The target was the MalT-like TPR region domain-containing protein from Bradyrhizobium canariense.

Target sequence: MEQARLAIAASSEIRDRWCLPRIHTICGRILQSLGEIDAAEANLRMAVDIAAAQSAKGAQLQAASSLGRLWLGQGKPQQAREMLAPVYCWFTEGFETRDLKMAKVLLDELSA

Starting nanobody, numbered sequentially along the chain: EVQLVESGGGLVQAGGSLRLSCVASGITIENYGLAWYRQPPGNERDWVATIYKDTTRYADSVKGRFTVSRDNAKNTLYLQMNSLEPEDTATYYCWDYFGEIWGQGTLVTVSS

A model of the two together, with the target as the first chain:
Amino acid sequence: MEQARLAIAASSEIRDRWCLPRIHTICGRILQSLGEIDAAEANLRMAVDIAAAQSAKGAQLQAASSLGRLWLGQGKPQQAREMLAPVYCWFTEGFETRDLKMAKVLLDELSA
Amino acid sequence: EVQLVESGGGLVQAGGSLRLSCVASGITIENYGLAWYRQPPGNERDWVATIYKDTTRYADSVKGRFTVSRDNAKNTLYLQMNSLEPEDTATYYCWDYFGEIWGQGTLVTVSS
């Protein structure tokens, strides 16, 4: 975890920036599993924002799904649904892929 | 229980216009993700347009010619098709992202 944070902080190259959303998503998931919820959320918000700015829709979906699961665990299902739904509705195909299937499962849970 | 019923298809000459309707029941379309797809004869369904809240998106092949809209009071989704070309010939379907429900389709035939 600390190594990934340090790599992110040190990186200024454009190639490293293209990887940033997925790195922040991974860091967020690890921090969440360690009980570091505030740091997890910060990383996941960053991943969503960076992926959106890059128009990296696959990375955006992965980050938004992870952030949505974190917010669901915090009792914020409406906030999670409002964040995830527009990302999901951008896709026009590939609904049998793992990432889109898992996002749909989460959206159903957020609407229960 | 959710139903989508398309109408407005027919035979039109190239260069003409046509407006398709999709009447929804079992959902209130104002906050739903809805899309138009089309299936040309002998081919798979292709995405045409999506509407979610204030956001609309179009396939490159129809940009500038087709407009998706909705009338919340009538719970109806529309597709305005202008400058029709023979390659627009297809059965047009509306689709609900969240319910994963298709309509029955309405046939559009564009003659040259």

All structures and binding changes here were computed, and none was measured in the lab.

## Step 1: position 30

Mutating glutamate 30 to arginine in CDR1 of the starting nanobody gave a variant predicted to be the stronger binder. Neither side chain held a steady contact with the target, although the binder's Phe98 newly packed against target Leu107. Any benefit of the charge reversal was presumably indirect. This variant became the reference, the design on which further mutations were made.

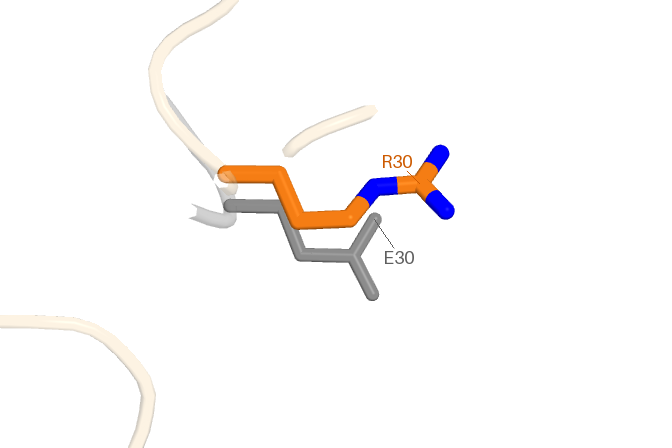
Glutamate 30 to arginine, with the old side chain in gray and the new in orange; target residues, blue in these close-ups, are too distant to appear. In every panel, a dashed line is a polar contact in that particular model; the discussion ignores those that don't recur across predictions.

## Step 2: position 98

The phenylalanine 98 to serine variant looked like a far worse binder than the reference in the prediction. The CDR3 ring had rested on target Ala85, Cys89 and Leu107, while serine kept only the backbone hydrogen bond to target Lys104. The binder's Tyr32 picked up Leu107, but that apparently could not replace the lost nonpolar packing.

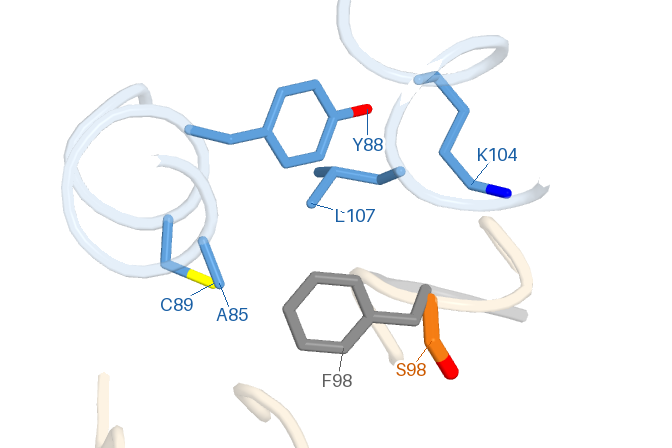
Phenylalanine 98 to serine, with target Ala85, Tyr88, Cys89, Lys104 and Leu107.

## Step 3: position 100

With glutamate 100 changed to histidine in CDR3, the nanobody was predicted to perform better than the reference. Histidine gave up a salt bridge to target Lys104, but still packed against that lysine and added a hydrogen bond to target Tyr88. The binder's Trp95 also settled onto target Phe95, and its Phe98 onto Tyr88. A compact polar ring seemed to suit this aromatic neighborhood better than a carboxylate, and His100 was carried forward.

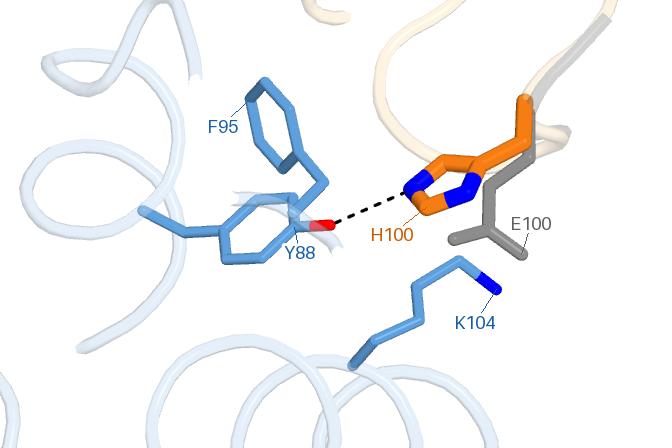
Glutamate 100 to histidine, with target Tyr88, Phe95 and Lys104.

## Step 4: positions 52, 57 and 95

Here tyrosine 52 to valine, arginine 57 to isoleucine and tryptophan 95 to tyrosine together lowered predicted binding sharply. In the reference's CDR2, Tyr52 had covered target Ala85, Pro86 and Cys89, and Arg57 had lain against target Trp90 and hydrogen bonded to its backbone. In CDR3, Trp95 had touched target Phe95. The variant could not be placed reliably on the target, so there were no new contacts to read, and no one mutation could be blamed.

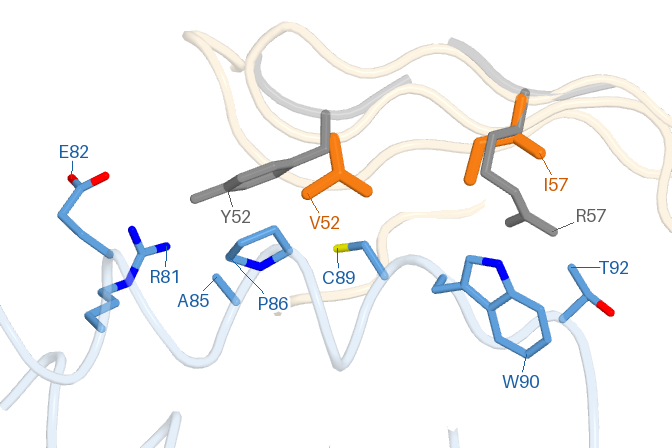
Tyrosine 52 to valine and arginine 57 to isoleucine, overlaid on the reference pose near target Ala85, Pro86, Cys89 and Trp90.

## Step 5: positions 31, 32 and 99

Combining asparagine 31 to valine, tyrosine 32 to histidine and glycine 99 to arginine improved predicted affinity. None of the old residues had a steady target contact. Afterward, Val31 in CDR1 only grazed target Arg81, His32 remained uninvolved, and Arg99 in CDR3 just brushed target Lys104. The binder's Phe98 even lost its packing on target Tyr88. The contacts did not explain the gain or show which mutation mattered. All three entered the reference.

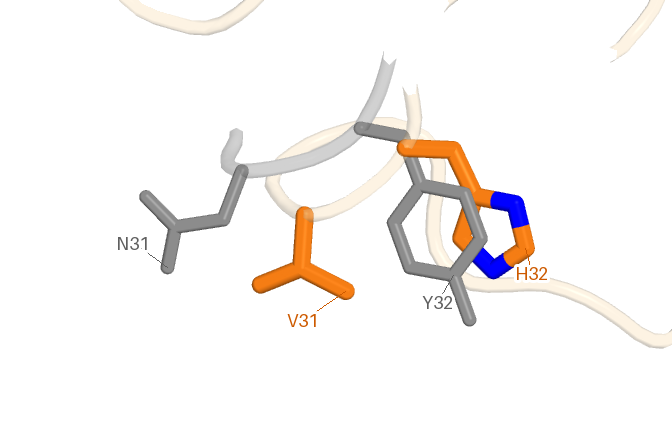
Asparagine 31 to valine and tyrosine 32 to histidine, with no target residue near enough to draw.

## Step 6: position 52

The tyrosine 52 to valine variant, built from the updated reference, was predicted to be a much weaker binder. Valine still reached target Pro86 and Cys89 but lost Ala85. New contacts with target Arg81, from the binder's Val31 backbone and Phe98, did not compensate. A broad ring probably covered this stretch of helix better than a short, branched side chain could. This mutation may therefore have contributed to the result in step 4.

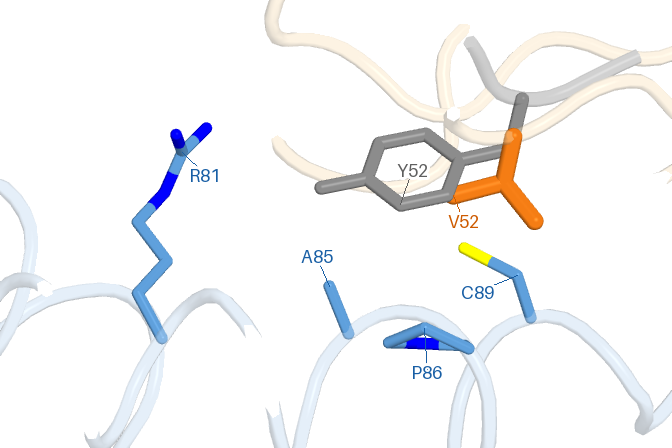
Tyrosine 52 to valine, with target Arg81, Ala85, Pro86 and Cys89.

## Step 7: positions 52, 57 and 100

A variant carrying tyrosine 52 to phenylalanine, arginine 57 to valine and histidine 100 to serine looked far worse than the reference in its predicted binding. No dependable binding pose emerged. Phenylalanine preserved the ring at 52, but valine lacked the side-chain donors with which arginine could bond to the backbone of target Trp90. Serine removed a ring that had bonded to target Tyr88 and packed on Phe95 and Lys104. Whether phenylalanine alone would be tolerated remained open.

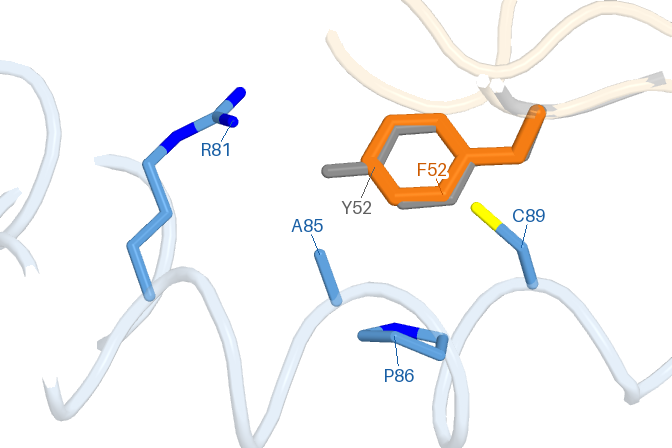
Tyrosine 52 to phenylalanine, overlaid on the reference pose beside target Arg81, Ala85, Pro86 and Cys89.

## Step 8: position 98

The phenylalanine 98 to leucine form was predicted to perform far worse than the reference. Leucine retained the backbone hydrogen bond to target Lys104 and packed on Leu107, but it left Ala85 and Cys89. Taken with the serine result, this suggested that hydrophobicity alone was insufficient, and that the ring's shape and reach mattered.

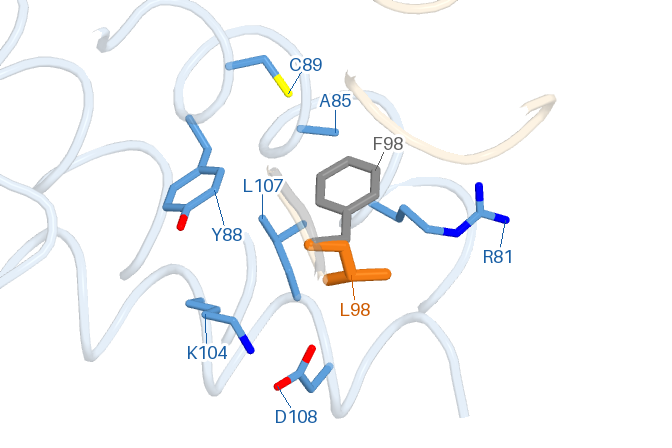
Phenylalanine 98 to leucine, with target residues including Ala85, Cys89, Lys104 and Leu107.

## Step 9: position 33

Changing glycine 33 to threonine in CDR1 greatly lowered computed binding. Glycine had only skimmed target Cys89, whereas threonine packed against it, so an added contact accompanied a poorer result. The binder's Tyr52, Tyr97 and Phe98 already surrounded that cysteine in the reference. A side chain at 33 may have crowded them, or the backbone may have needed glycine's flexibility.

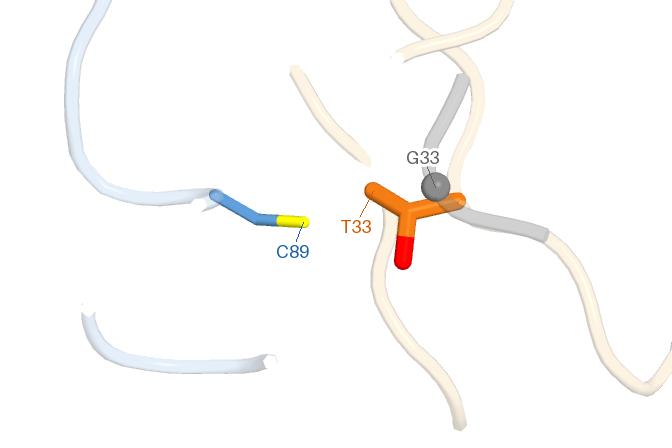
Glycine 33 to threonine, with target Cys89.

## Step 10: position 98

Mutating phenylalanine 98 to arginine weakened predicted affinity, though less severely than serine or leucine had. Once again the backbone bond to target Lys104 survived while the packing on Ala85 and Cys89 disappeared. That shared loss was the likeliest reason all three replacements fell short. The contacts did not reveal why arginine cost less.

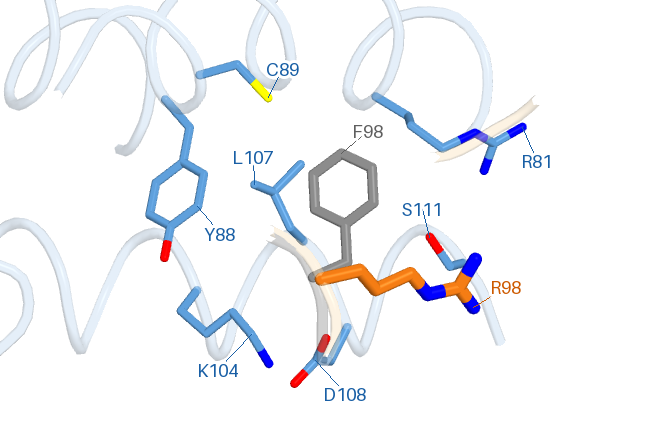
Phenylalanine 98 to arginine, with target residues including Tyr88, Cys89, Lys104, Leu107 and Asp108.

## Step 11: positions 52, 97 and 100

Tyrosine 52 to isoleucine, tyrosine 97 to arginine and histidine 100 to tryptophan were made together, and the variant was predicted to be much the weaker binder. It sat differently on the target, with Ile52 leaving Ala85, Pro86 and Cys89 for Thr92. In CDR3, Arg97 kept tyrosine's hydrogen bonds to the backbone of target Cys89 and Phe91 and its packing on Cys89, but lost Tyr88 and Phe95. Trp100 spread over target Tyr88, Lys104, Leu107 and Ser111 and bonded to Asp108. Those extra contacts did not rescue the shifted complex, and the individual effects could not be separated.

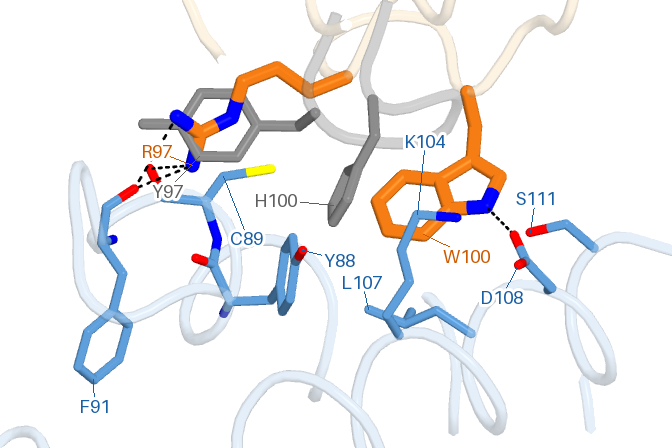
Tyrosine 97 to arginine and histidine 100 to tryptophan, with target residues including Tyr88, Cys89, Phe91, Lys104 and Asp108.

## Step 12: positions 52, 57 and 97

With tyrosine 52 to glycine, arginine 57 to lysine and tyrosine 97 to phenylalanine, the modelled nanobody looked like a far worse binder than the reference. Its placement was too uncertain to assign contacts. Glycine removed the ring covering the target helix, lysine kept the charge but not the flat guanidinium group, and phenylalanine lacked a hydroxyl for hydrogen bonding. Given step 6, the change at 52 might have been enough, so little could be concluded about the two conservative mutations.

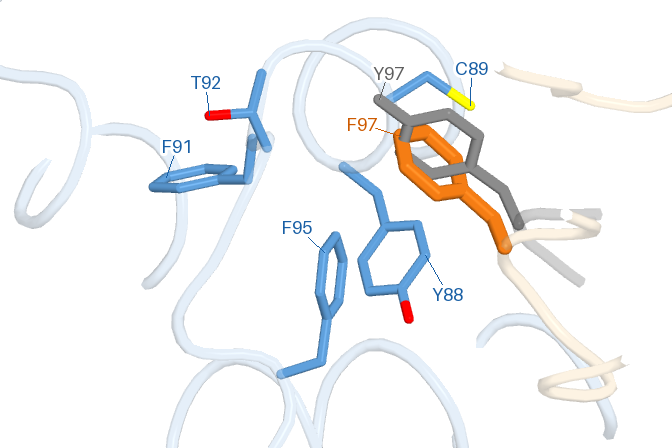
Tyrosine 97 to phenylalanine, overlaid on the reference pose with target Tyr88, Cys89, Phe91, Thr92 and Phe95.

## Step 13: position 100

The histidine 100 to tyrosine form was expected to perform worse against the target than the reference. Both residues hydrogen bonded to target Tyr88 and packed on Phe95 and Lys104, so the contacts offered no explanation. The smaller histidine ring may simply have fitted more comfortably.

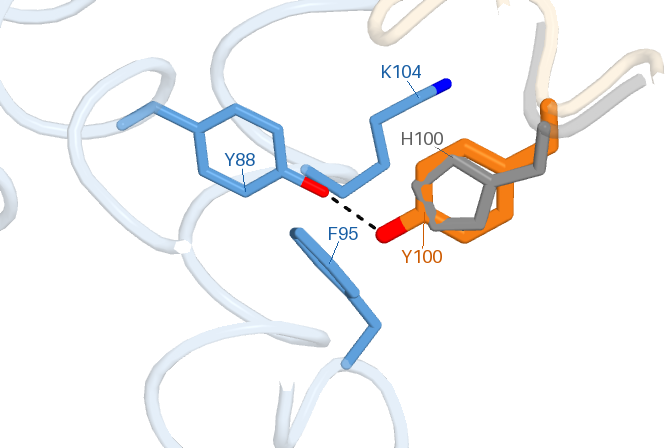
Histidine 100 to tyrosine, with target Tyr88, Phe95 and Lys104.

## Step 14: position 97

Here tyrosine 97 to leucine lowered predicted binding by a large margin. Tyrosine had packed on target Tyr88, Cys89 and Phe95 while bonding to the backbone of Cys89 and Phe91. Leucine kept only the Cys89 packing and made a hydrogen bond to Tyr88 through its own backbone. The binder's Phe98 regained Tyr88, but the site appeared to need tyrosine's combination of an aromatic face and a polar tip.

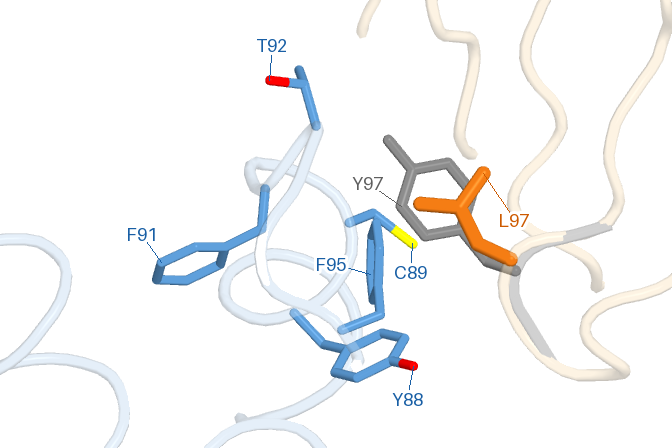
Tyrosine 97 to leucine, with target Tyr88, Cys89, Phe91, Thr92 and Phe95.

## Step 15: position 97

Replacing tyrosine 97 with serine strongly weakened computed affinity. Serine made only glancing contact with target Tyr88, Cys89 and Lys104, and tyrosine's hydrogen bonds were gone. A hydroxyl was apparently of little use without the ring to fill the space and carry it to the target backbone.

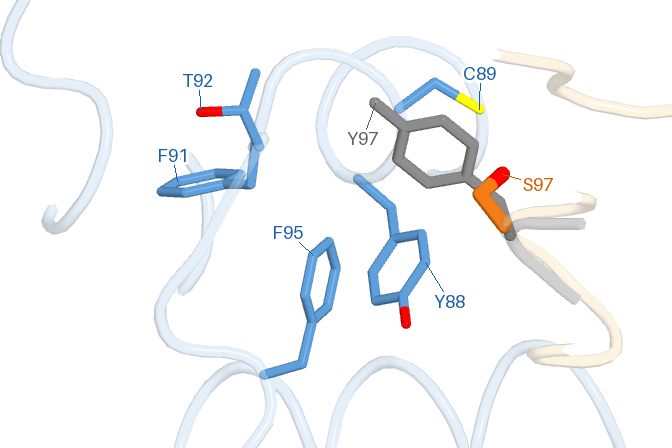
Tyrosine 97 to serine, with target Tyr88, Cys89, Phe91, Thr92 and Phe95.

## Step 16: position 33

The glycine 33 to asparagine variant was predicted to bind far more weakly than the reference. Where glycine had sat lightly beside target Cys89, asparagine left the model without a trustworthy pose. Like threonine, it suggested that this position had little tolerance for a side chain.

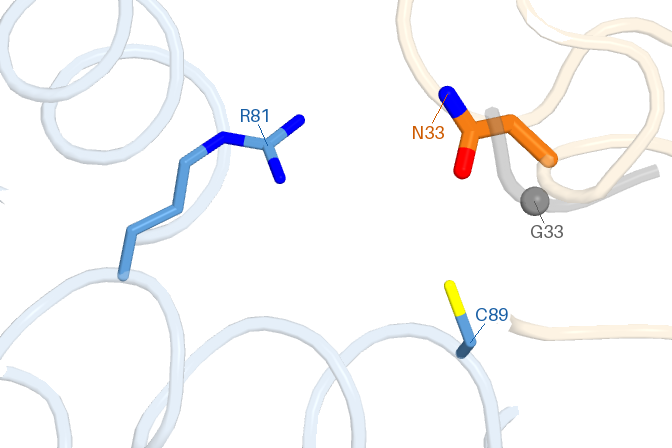
Glycine 33 to asparagine, overlaid on the reference pose near target Arg81 and Cys89.

## The final design

The best design was the reference from step 5, carrying Arg30, Val31, His32, Arg99 and His100. It was predicted to bind far better than the starting nanobody, with a confidently modelled interface.

Final sequence: EVQLVESGGGLVQAGGSLRLSCVASGITIRVHGLAWYRQPPGNERDWVATIYKDTTRYADSVKGRFTVSRDNAKNTLYLQMNSLEPEDTATYYCWDYFRHIWGQGTLVTVSS

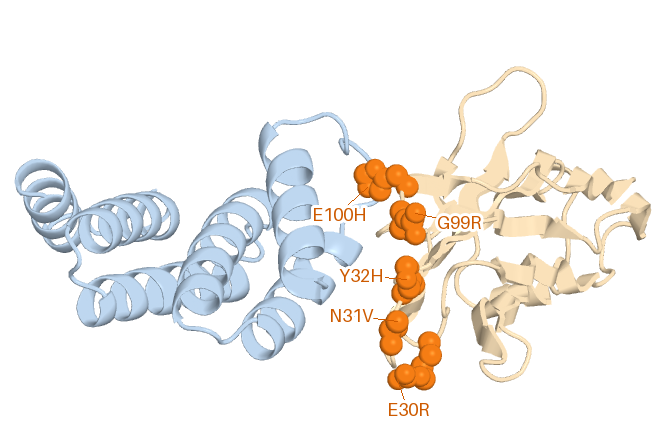
The final complex, with the target in pale blue, the nanobody in pale orange and the side chains that differ from the start as orange spheres.

## What this target wanted

The predictions favored aromatic side chains gathered around target Cys89. The binder's Tyr52 covered Ala85, Pro86 and Cys89, and its Phe98 packed on Ala85 and Cys89. Its Tyr97 joined packing on Tyr88, Cys89 and Phe95 with hydrogen bonds to the target backbone. At binder position 100, histidine was preferred over glutamate and tyrosine beside target Tyr88, Phe95 and Lys104.

Around that core, the binder's Arg57 engaged target Trp90, its Trp95 met target Phe95, and its framework Tyr37 and Trp47 held target Thr92. None of these was mutated alone, so their importance was less certain.

The predictions argued against losing the rings at binder positions 52, 97 and 98, or adding bulk at Gly33, even when the replacement made a new contact. Apart from His100, the modelled gains came from mutations at the edge of the interface that left this aromatic core in place.